# Mutational analysis of a minibinder against a Nonlabens sorting domain

A phenylalanine on a β-strand, set among isoleucine and valine side chains and bordered by basic residues, was the most distinctive feature of the site. The target was the secretion system C-terminal sorting domain-containing protein from Nonlabens, possibly represented by a single domain, and the binder was a helical protein of 80 residues. All structures and binding effects were computed estimates that would need confirming by experiment.

Target sequence: MKILILSFLLGVMGFSSNAIPLEQPTTVHFQLVQKPEKMTLLANPIKDGTLKLSFEHVRSESVNVVIINSLGKRVFESKRSLNNQTQVFDVSSLASGIYFLRVNTDQSNFVKKLIVQ

Starting binder sequence: SEEAKRALVESAYLGLASVEQNLEPDYEDADLYLKILKSARKEGVDSDDLRYPTYRFIDFFREHGIDEKKLQKIDDFINQ

Here is the predicted structure of the unmutated complex.
């Protein structure tokens, strides 16, 4: 489907609607002024009580890390200065189960399902 | 309590956000979402506060071909 949209291609178009032709496919590229921030949860499930997060292209001075259980209760919260790409948190107090991990930067709100064993 | 109600509404939005930010949602995510709705009903959360995230959740999962029977249970639950 999405690939097929790009294959309208050809000559761009002149597309089937006889509408005003667009001169170039500038609407195909996103105008990303800056690279998207990315957070990776490095170990899931957590088996040793250690939460490890990796950040790319994050420009914020710090991040706020919150873990919420399935009833919506915040069971861990920590604000951490981003000195390194990798941040490590002691979460050994969490019972085994499924949680939500919410990580906020100045620009982004990351949400991941977190599994604790 | 009002804090517990607000937490469960937030949990529903977190359930939605976690699947929208994951490209591979599965049946377990739908089961978790339904459990959140049941907990919210038990706590007395107004169904109107849950309709928006729930319909977004259902629409997202239909686009990913997840079990329609489970999605109908979620839809039935929010409308009772």
């Amino acid at each position: 489907m999405k690939i097929l949209i790009l294959s309208f291609l050809l000559g761009v178009m002149g597309f089937s609607s006889n509408a005003i032709p667009l001169e170039q496919p500038t609407t195909v590229h996103f105008q990303l002024v800056q690279k998207p921030e990315k957070m990776t949860l490095l170990a899931n499930p957590i088996k040793d009580g250690t939460l490890k997060l990796s950040f790319e292209h994050v420009r914020s001075e710090s991040v706020n890390v919150v873990i919420i259980n399935s009833l919506g209760k915040r069971v861990f919260e920590s604000k951490r200065s981003l000195n390194n790409q990798t941040q490590v948190f002691d979460v050994s107090s969490l019972a085994s189960g499924i949680y939500f991990l919410r990580v906020n930067t100045d620009q982004s709100n990351f949400v991941k399902k977190l599994i604790v064993q | 309590s009002e804090e517990a109600k607000r937490a469960l509404v937030e949990s529903a939005y977190l359930g939605l956000a976690s699947v929208e930010q994951n490209l591979e949602p599965d049946y377990e995510d739908a089961d978790l979402y339904l459990k959140i709705l049941k907990s919210a009903r038990k706590e007395g959360v107004d169904s109107d506060d849950l309709r928006y995230p729930t319909y977004r959740f259902i629409d997202f999962f239909r686009e990913h071909g997840i079990d329609e029977k489970k999605l109908q249970k979620i839809d039935d639950f929010i409308n009772q």

In the starting model, binder helices 1 and 2 met over that phenylalanine, target F100. Helix 1 also reached the target's S70–G72 loop and the strand bearing V111, while helix 2 approached target K113. Each mutant was made from, and compared with, the best design up to that point, termed the template. All mutations were in the binder.

## L8A

L8, in helix 1, rested against L71 in the target loop. The predicted outcome of shortening it to alanine was a loss of affinity, and the template was kept. The mutant could not be placed reliably on the target, probably because a methyl group was too short to preserve the leucine–leucine contact.

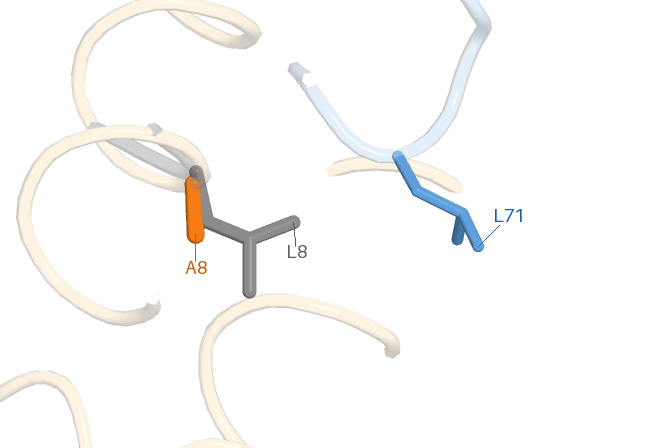
L8A beside target L71, with the old side chain in gray, the new one in orange and target residues in blue. The close-ups each come from a single predicted structure, whose polar contacts are dashed; the text goes by what most predictions agree on, which may be fewer bonds.

## A17L, S18I, E28R and I36L

In helix 1, A17 contacted target V111, and S18 both F100 and V111. In helix 2, E28 grazed target K113 and I36 lay against F100. Modelled with the target, the quadruple mutant seemed a much weaker binder and was discarded. No dependable complex emerged. Crowding around V111 or repulsion between arginine and K113 could have contributed, but the mutations could not be separated here.

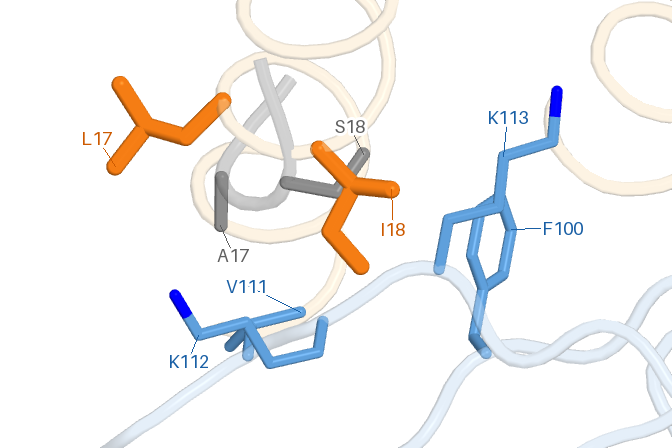
S18I and A17L with target F100, V111, K112 and K113.

## I36L

This mutant isolated the change at I36, the helix 2 neighbour of target F100. Given I36L alone, binding was expected to be greatly diminished, and the template stood. The binding mode again became uncertain, so this mutation might have sufficed to explain the preceding result. Leucine matches isoleucine in size but branches farther from the backbone, which suggested that shape mattered beside the aromatic ring.

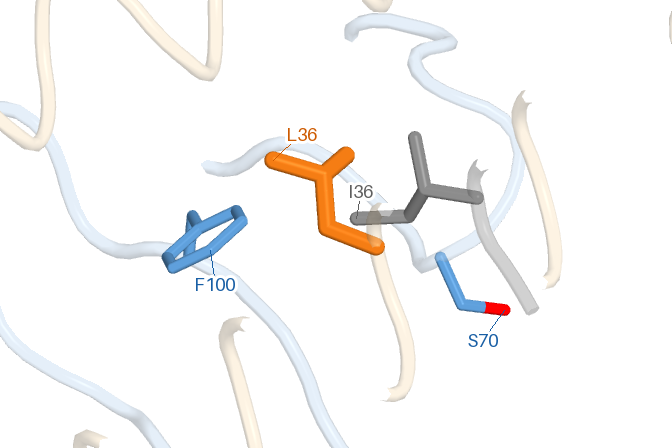
I36L with target S70 and F100.

## L8Q

Glutamine replaced the helix 1 leucine that lay on target L71. The mutation was predicted to be strongly affinity-lowering and was not retained. No well-defined complex was obtained. Since glutamine offers length but ends in a polar amide, the position appeared to need hydrophobicity as well as reach.

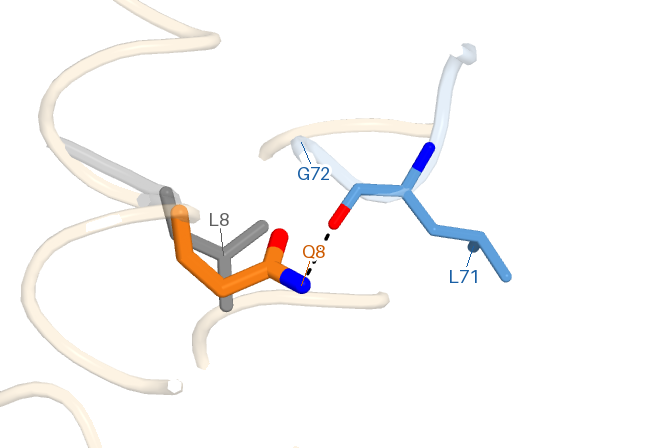
L8Q with target L71 and G72.

## A7G

A7, in helix 1, sat against target G72. Swapping in glycine was predicted to give a stronger binder, and this mutant became the template. G7 only brushed L71 and G72. The contacts did not explain the gain, although removing the methyl group may have let the helix settle more comfortably against the loop.

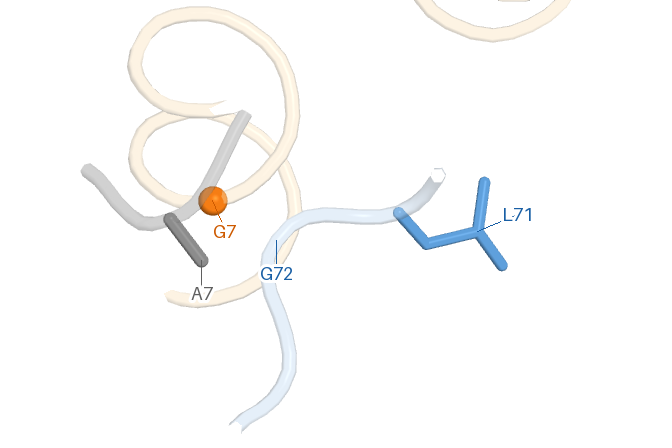
A7G with target L71 and G72.

## E28A

In the new template, E28 of helix 2 formed a salt bridge with target K113. With alanine there, predicted binding was essentially preserved, and the template was left unchanged. A28 made only marginal contact with the lysine. The bridge thus seemed dispensable, perhaps because other acidic binder residues, D26 and D29, lay nearby.

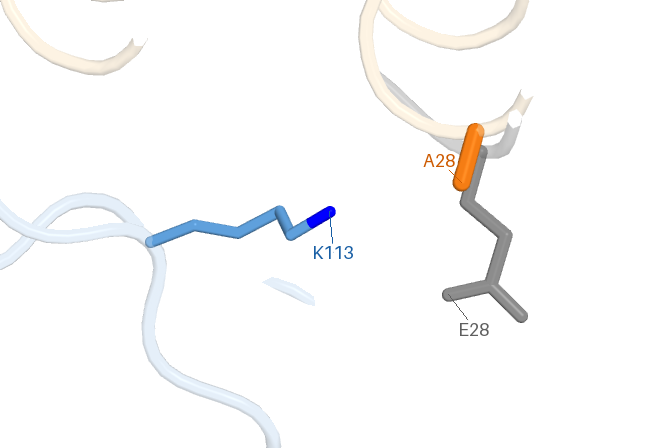
E28A with target K113.

## L14I, N22R, D26P and L32I

L14, in helix 1, lay on target I68, F100 and V111, whereas N22 had no persistent partner. D26, in the following loop, paired with target K113, and L32 in helix 2 contacted F100. The predicted outcome was a large loss of affinity, and none of the mutations was kept. The binder's position could not be established. Reshaping the central leucines and removing a salt bridge were both plausible causes.

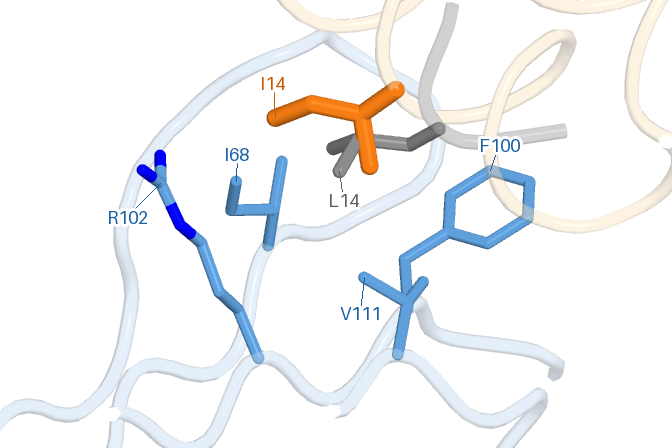
L14I with target I68, F100, R102 and V111.

## E28K

This mutation reversed the charge of the helix 2 glutamate paired with target K113. In the modelled complex the mutant seemed a weaker binder, so E28 stayed. K28 found no lasting contact. As alanine had been tolerated, the penalty probably came from placing a positive charge near K113, more than from losing the bridge.

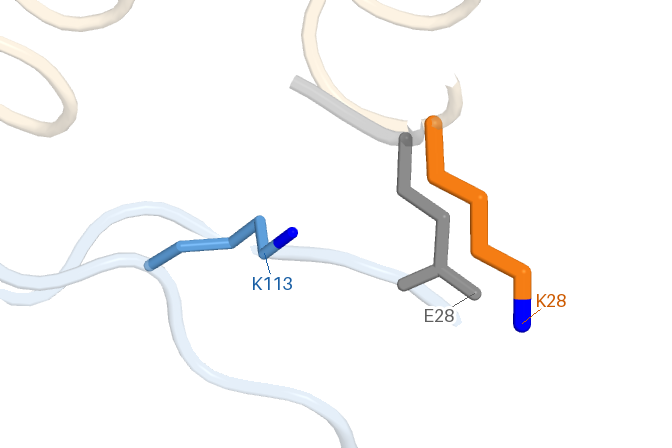
E28K with target K113.

## G15Y

G15, in helix 1, made only glancing contact with target F100. Given tyrosine at this position, binding was expected to fall sharply, and the template was retained. No credible binding mode remained. The space between the helix and F100 was presumably too small for another aromatic ring.

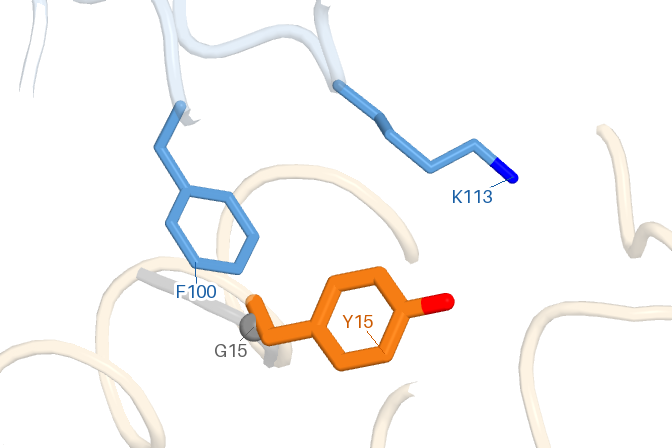
G15Y with target F100 and K113.

## E10R, Q21N, N22S and D29N

E10 in helix 1 and D29 in helix 2 formed salt bridges with target R102 and K113, respectively. Q21 hydrogen-bonded to the backbone of target N109 and V111 and lay against F110 and V111, while N22 had no stable contact. The combination was predicted to be strongly affinity-lowering and was dropped. It could not be positioned with confidence. Arginine facing R102, an amide too short to reach the strand, or a lost charge beside K113 might each have played a part.

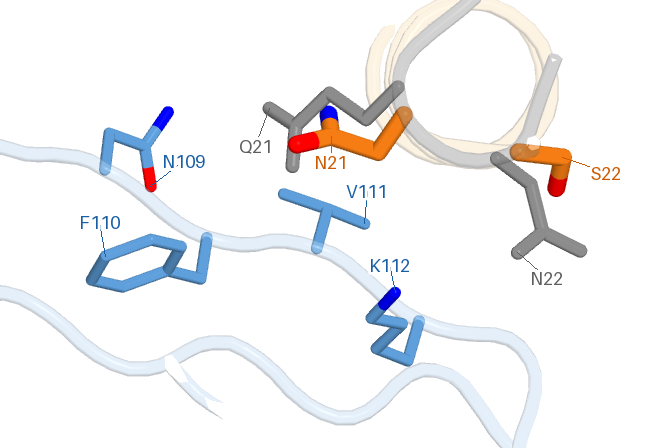
Q21N and N22S with target N109, F110, V111 and K112.

## G15A

Alanine replaced the helix 1 glycine that skimmed target F100. The swap was predicted to strengthen binding, and it joined A7G in the template. A15 now packed against the ring. A methyl group apparently filled a gap that could not hold tyrosine, and alanine's preference for helices may also have helped.

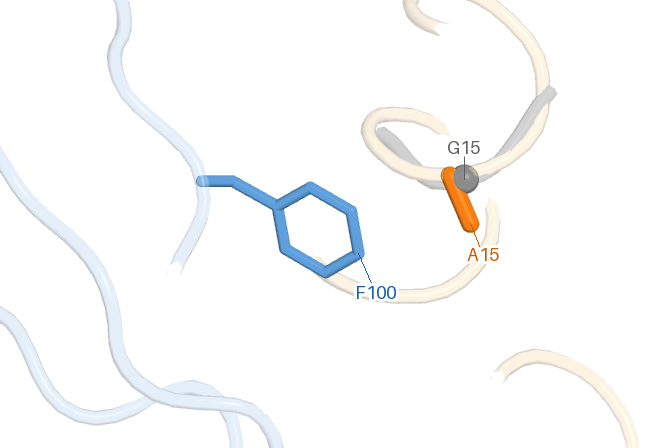
G15A with target F100.

## L8M, E10M, L32I and I36L

In helix 1, L8 contacted target L71 and E10 paired with R102. In helix 2, L32 lay on target I98 and F100, and I36 on F100. Predicted binding of this mutant was diminished, and the template stood.

M8 kept the L71 contact, but M10 had no steady partner. I32 left F100 and lay against I98 and K113, while L36 touched S70 and F100. Altered packing around F100 was a possible cause, though no mutation could be singled out. Unlike the earlier mutants carrying I36L, this one retained a defined complex, so that mutation's effect seemed to depend on its background.

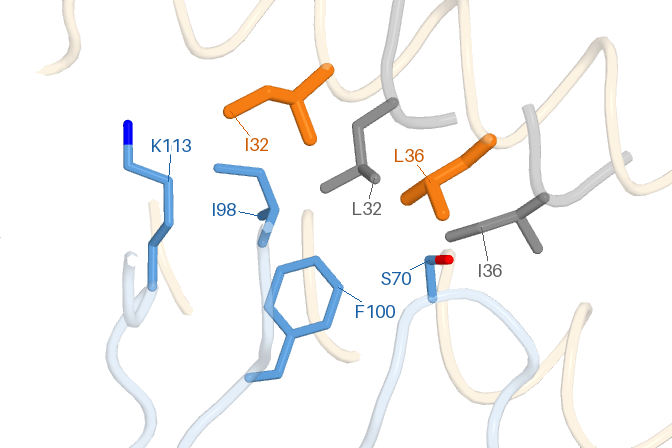
L32I and I36L with target S70, I98, F100 and K113.

## E10R, S11N, A15D and Q21F

All four positions lay in helix 1. E10 paired with target R102, S11 hydrogen-bonded to the G72 backbone, A15 contacted F100, and Q21 bonded to the backbone of N109 and V111. The predicted outcome was a severe loss of affinity, and the set was discarded. No reliable complex was found. Burying aspartate against F100 and removing the glutamine's hydrogen bonds were among the likely costs.

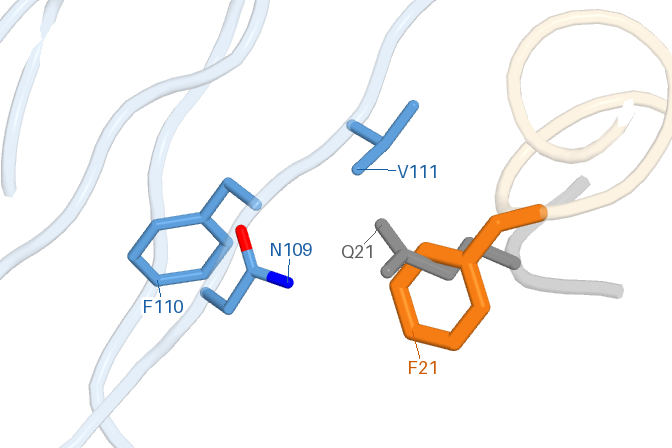
Q21F with target N109, F110 and V111, the mutant being overlaid on the template's pose.

## Q21F

Here Q21, which touched target V111 and bonded to the backbone there and at N109, was mutated alone. The modelled mutant seemed a much weaker binder and was not adopted. F21 still lay against V111, but its ring could not form the hydrogen bonds. Hydrophobic contact was apparently no substitute for an amide that satisfied the strand's exposed backbone.

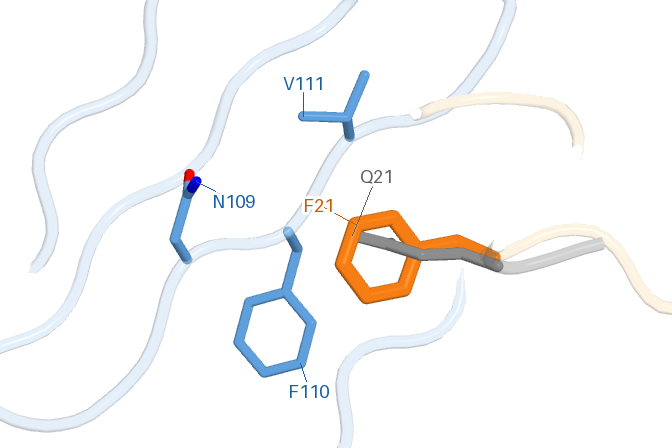
Q21F with target N109, F110 and V111.

## A15P

Proline replaced the helix 1 alanine lying on target F100. Given this mutation, binding was expected to be greatly diminished, so A15 remained. P15 still contacted F100, while elsewhere N22 gained a hydrogen bond to target K112 and E10 lost its bridge to R102. Proline lacks the backbone NH that a helix requires, and these distant changes suggested that helix 1 had bent or shifted.

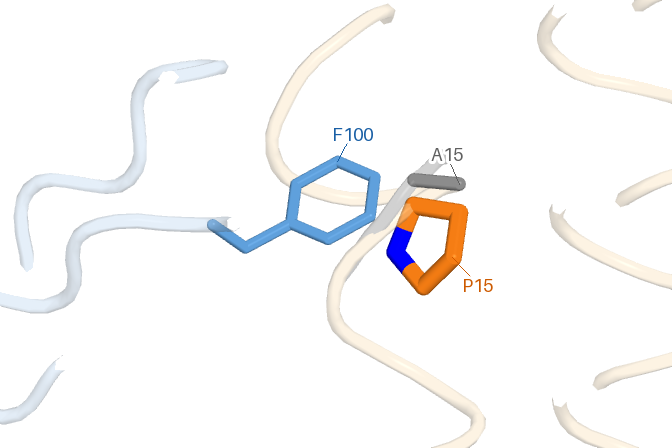
A15P with target F100.

## E10L

Leucine replaced the helix 1 glutamate that formed a salt bridge with target R102. The mutation was predicted to be affinity-enhancing and entered the template. L10 gave up the bridge and only grazed target G72, so the contacts did not account for the gain. The charge may have cost more to desolvate than the bridge repaid. Methionine and arginine had been tried here only alongside other mutations, which prevented a fair comparison.

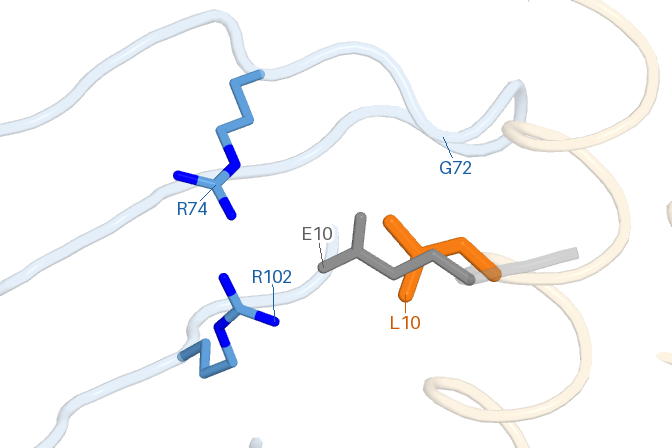
E10L with target G72, R74 and R102.

## A17V

A17, in helix 1, rested on target V111. Swapping in valine was predicted to leave an about equally good binder, and the template kept alanine. V17 contacted the same residue, suggesting that there was room for a larger side chain but little reward for extra hydrophobic bulk.

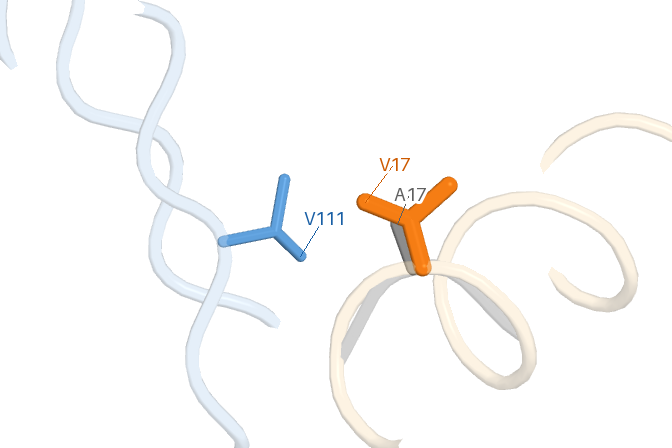
A17V with target V111.

## S11A, A17Q, S39D and K42A

In helix 1, S11 hydrogen-bonded to the backbone of target S70 and G72, and A17 contacted V111. S39 and K42, in helix 2, had no consistent partners. Predicted binding of this mutant was enhanced, and all four mutations were carried forward.

A11 lost the hydrogen bonds and lightly touched S70, L71, G72 and F100. Q17 maintained the V111 contact, D39 brushed L71, and A42 stayed clear of the target. The serine's bonds were thus not essential in this background. A more negative binder may have suited the basic site, but the gain could not be assigned to any one mutation.

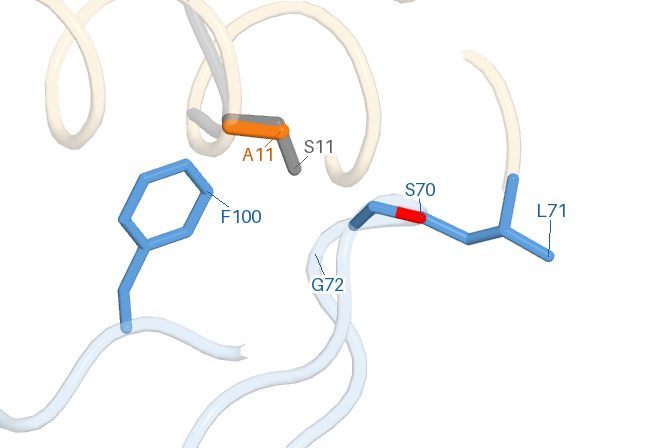
S11A with target S70, L71, G72 and F100, the previous binder being overlaid on the new pose.

## Y27E, E28Q, D48N and F61T

Y27 and E28 lay in helix 2, and D48 and F61 in helix 3. None made sustained contact with the target in this template, E28 having lost its earlier salt bridge. The predicted outcome was a gain of affinity, and the mutant became the template.

Q28 lay against target I98 and K113 and hydrogen-bonded to the lysine, while the other new residues remained out of contact. Elsewhere, binder D26 regained a salt bridge with K113, and L32 lost its contact with I98. Closer engagement of K113 was a plausible explanation, although E28Q was never tested alone.

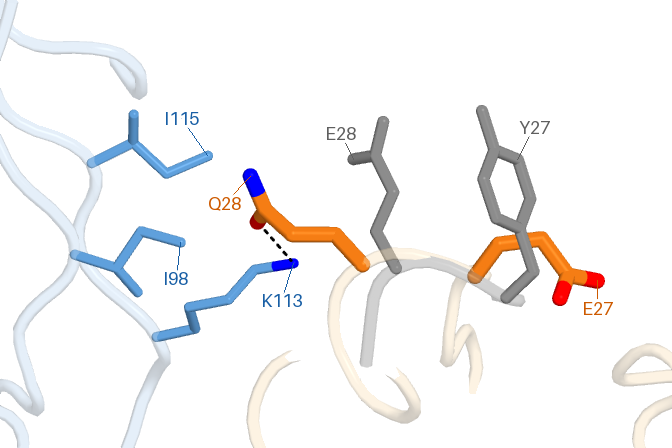
E28Q and Y27E with target I98, K113 and I115.

## The resulting design and the requirements of the site

The best design carried A7G, E10L, S11A, G15A, A17Q, Y27E, E28Q, S39D, K42A, D48N and F61T. Its interface was modelled with confidence, and it was predicted to bind far better than the starting design.

Final binder sequence: SEEAKRGLVLAAYLALQSVEQNLEPDEQDADLYLKILKDARAEGVDSNDLRYPTYRFIDFTREHGIDEKKLQKIDDFINQ

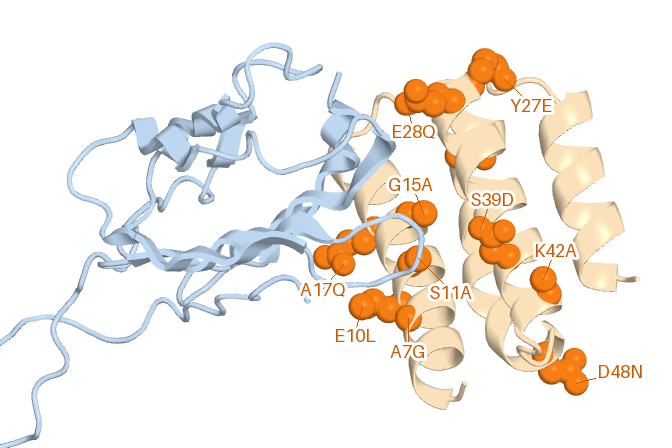
The final complex, with the target in pale blue, the binder in pale orange and side chains differing from the start as orange spheres.

The predictions favored a closely fitted hydrophobic centre around target F100, supplied by binder L14, A15, L32 and I36, with L14 also covering I68 and V111. Alanine suited position 15 better than glycine, tyrosine or proline, and even the conservative I36L was disfavored. At the target loop, they favored a sizeable hydrophobic residue at position 8 against L71, with glycine at 7 and leucine at 10, where a salt bridge to R102 was unnecessary.

Along the target's N109–K113 strand, the models favored glutamine at binder position 21 for its backbone hydrogen bonds. S18 lay against V111 and K112, and position 17 accepted alanine, valine or glutamine beside V111. Target K113 was best met by acidic or neutral polar side chains, here D26, Q28 and D29. The changes predicted to be worth avoiding were a short or polar residue at 8, bulk or proline at 15, loss of the amide at 21, and a positive charge facing K113.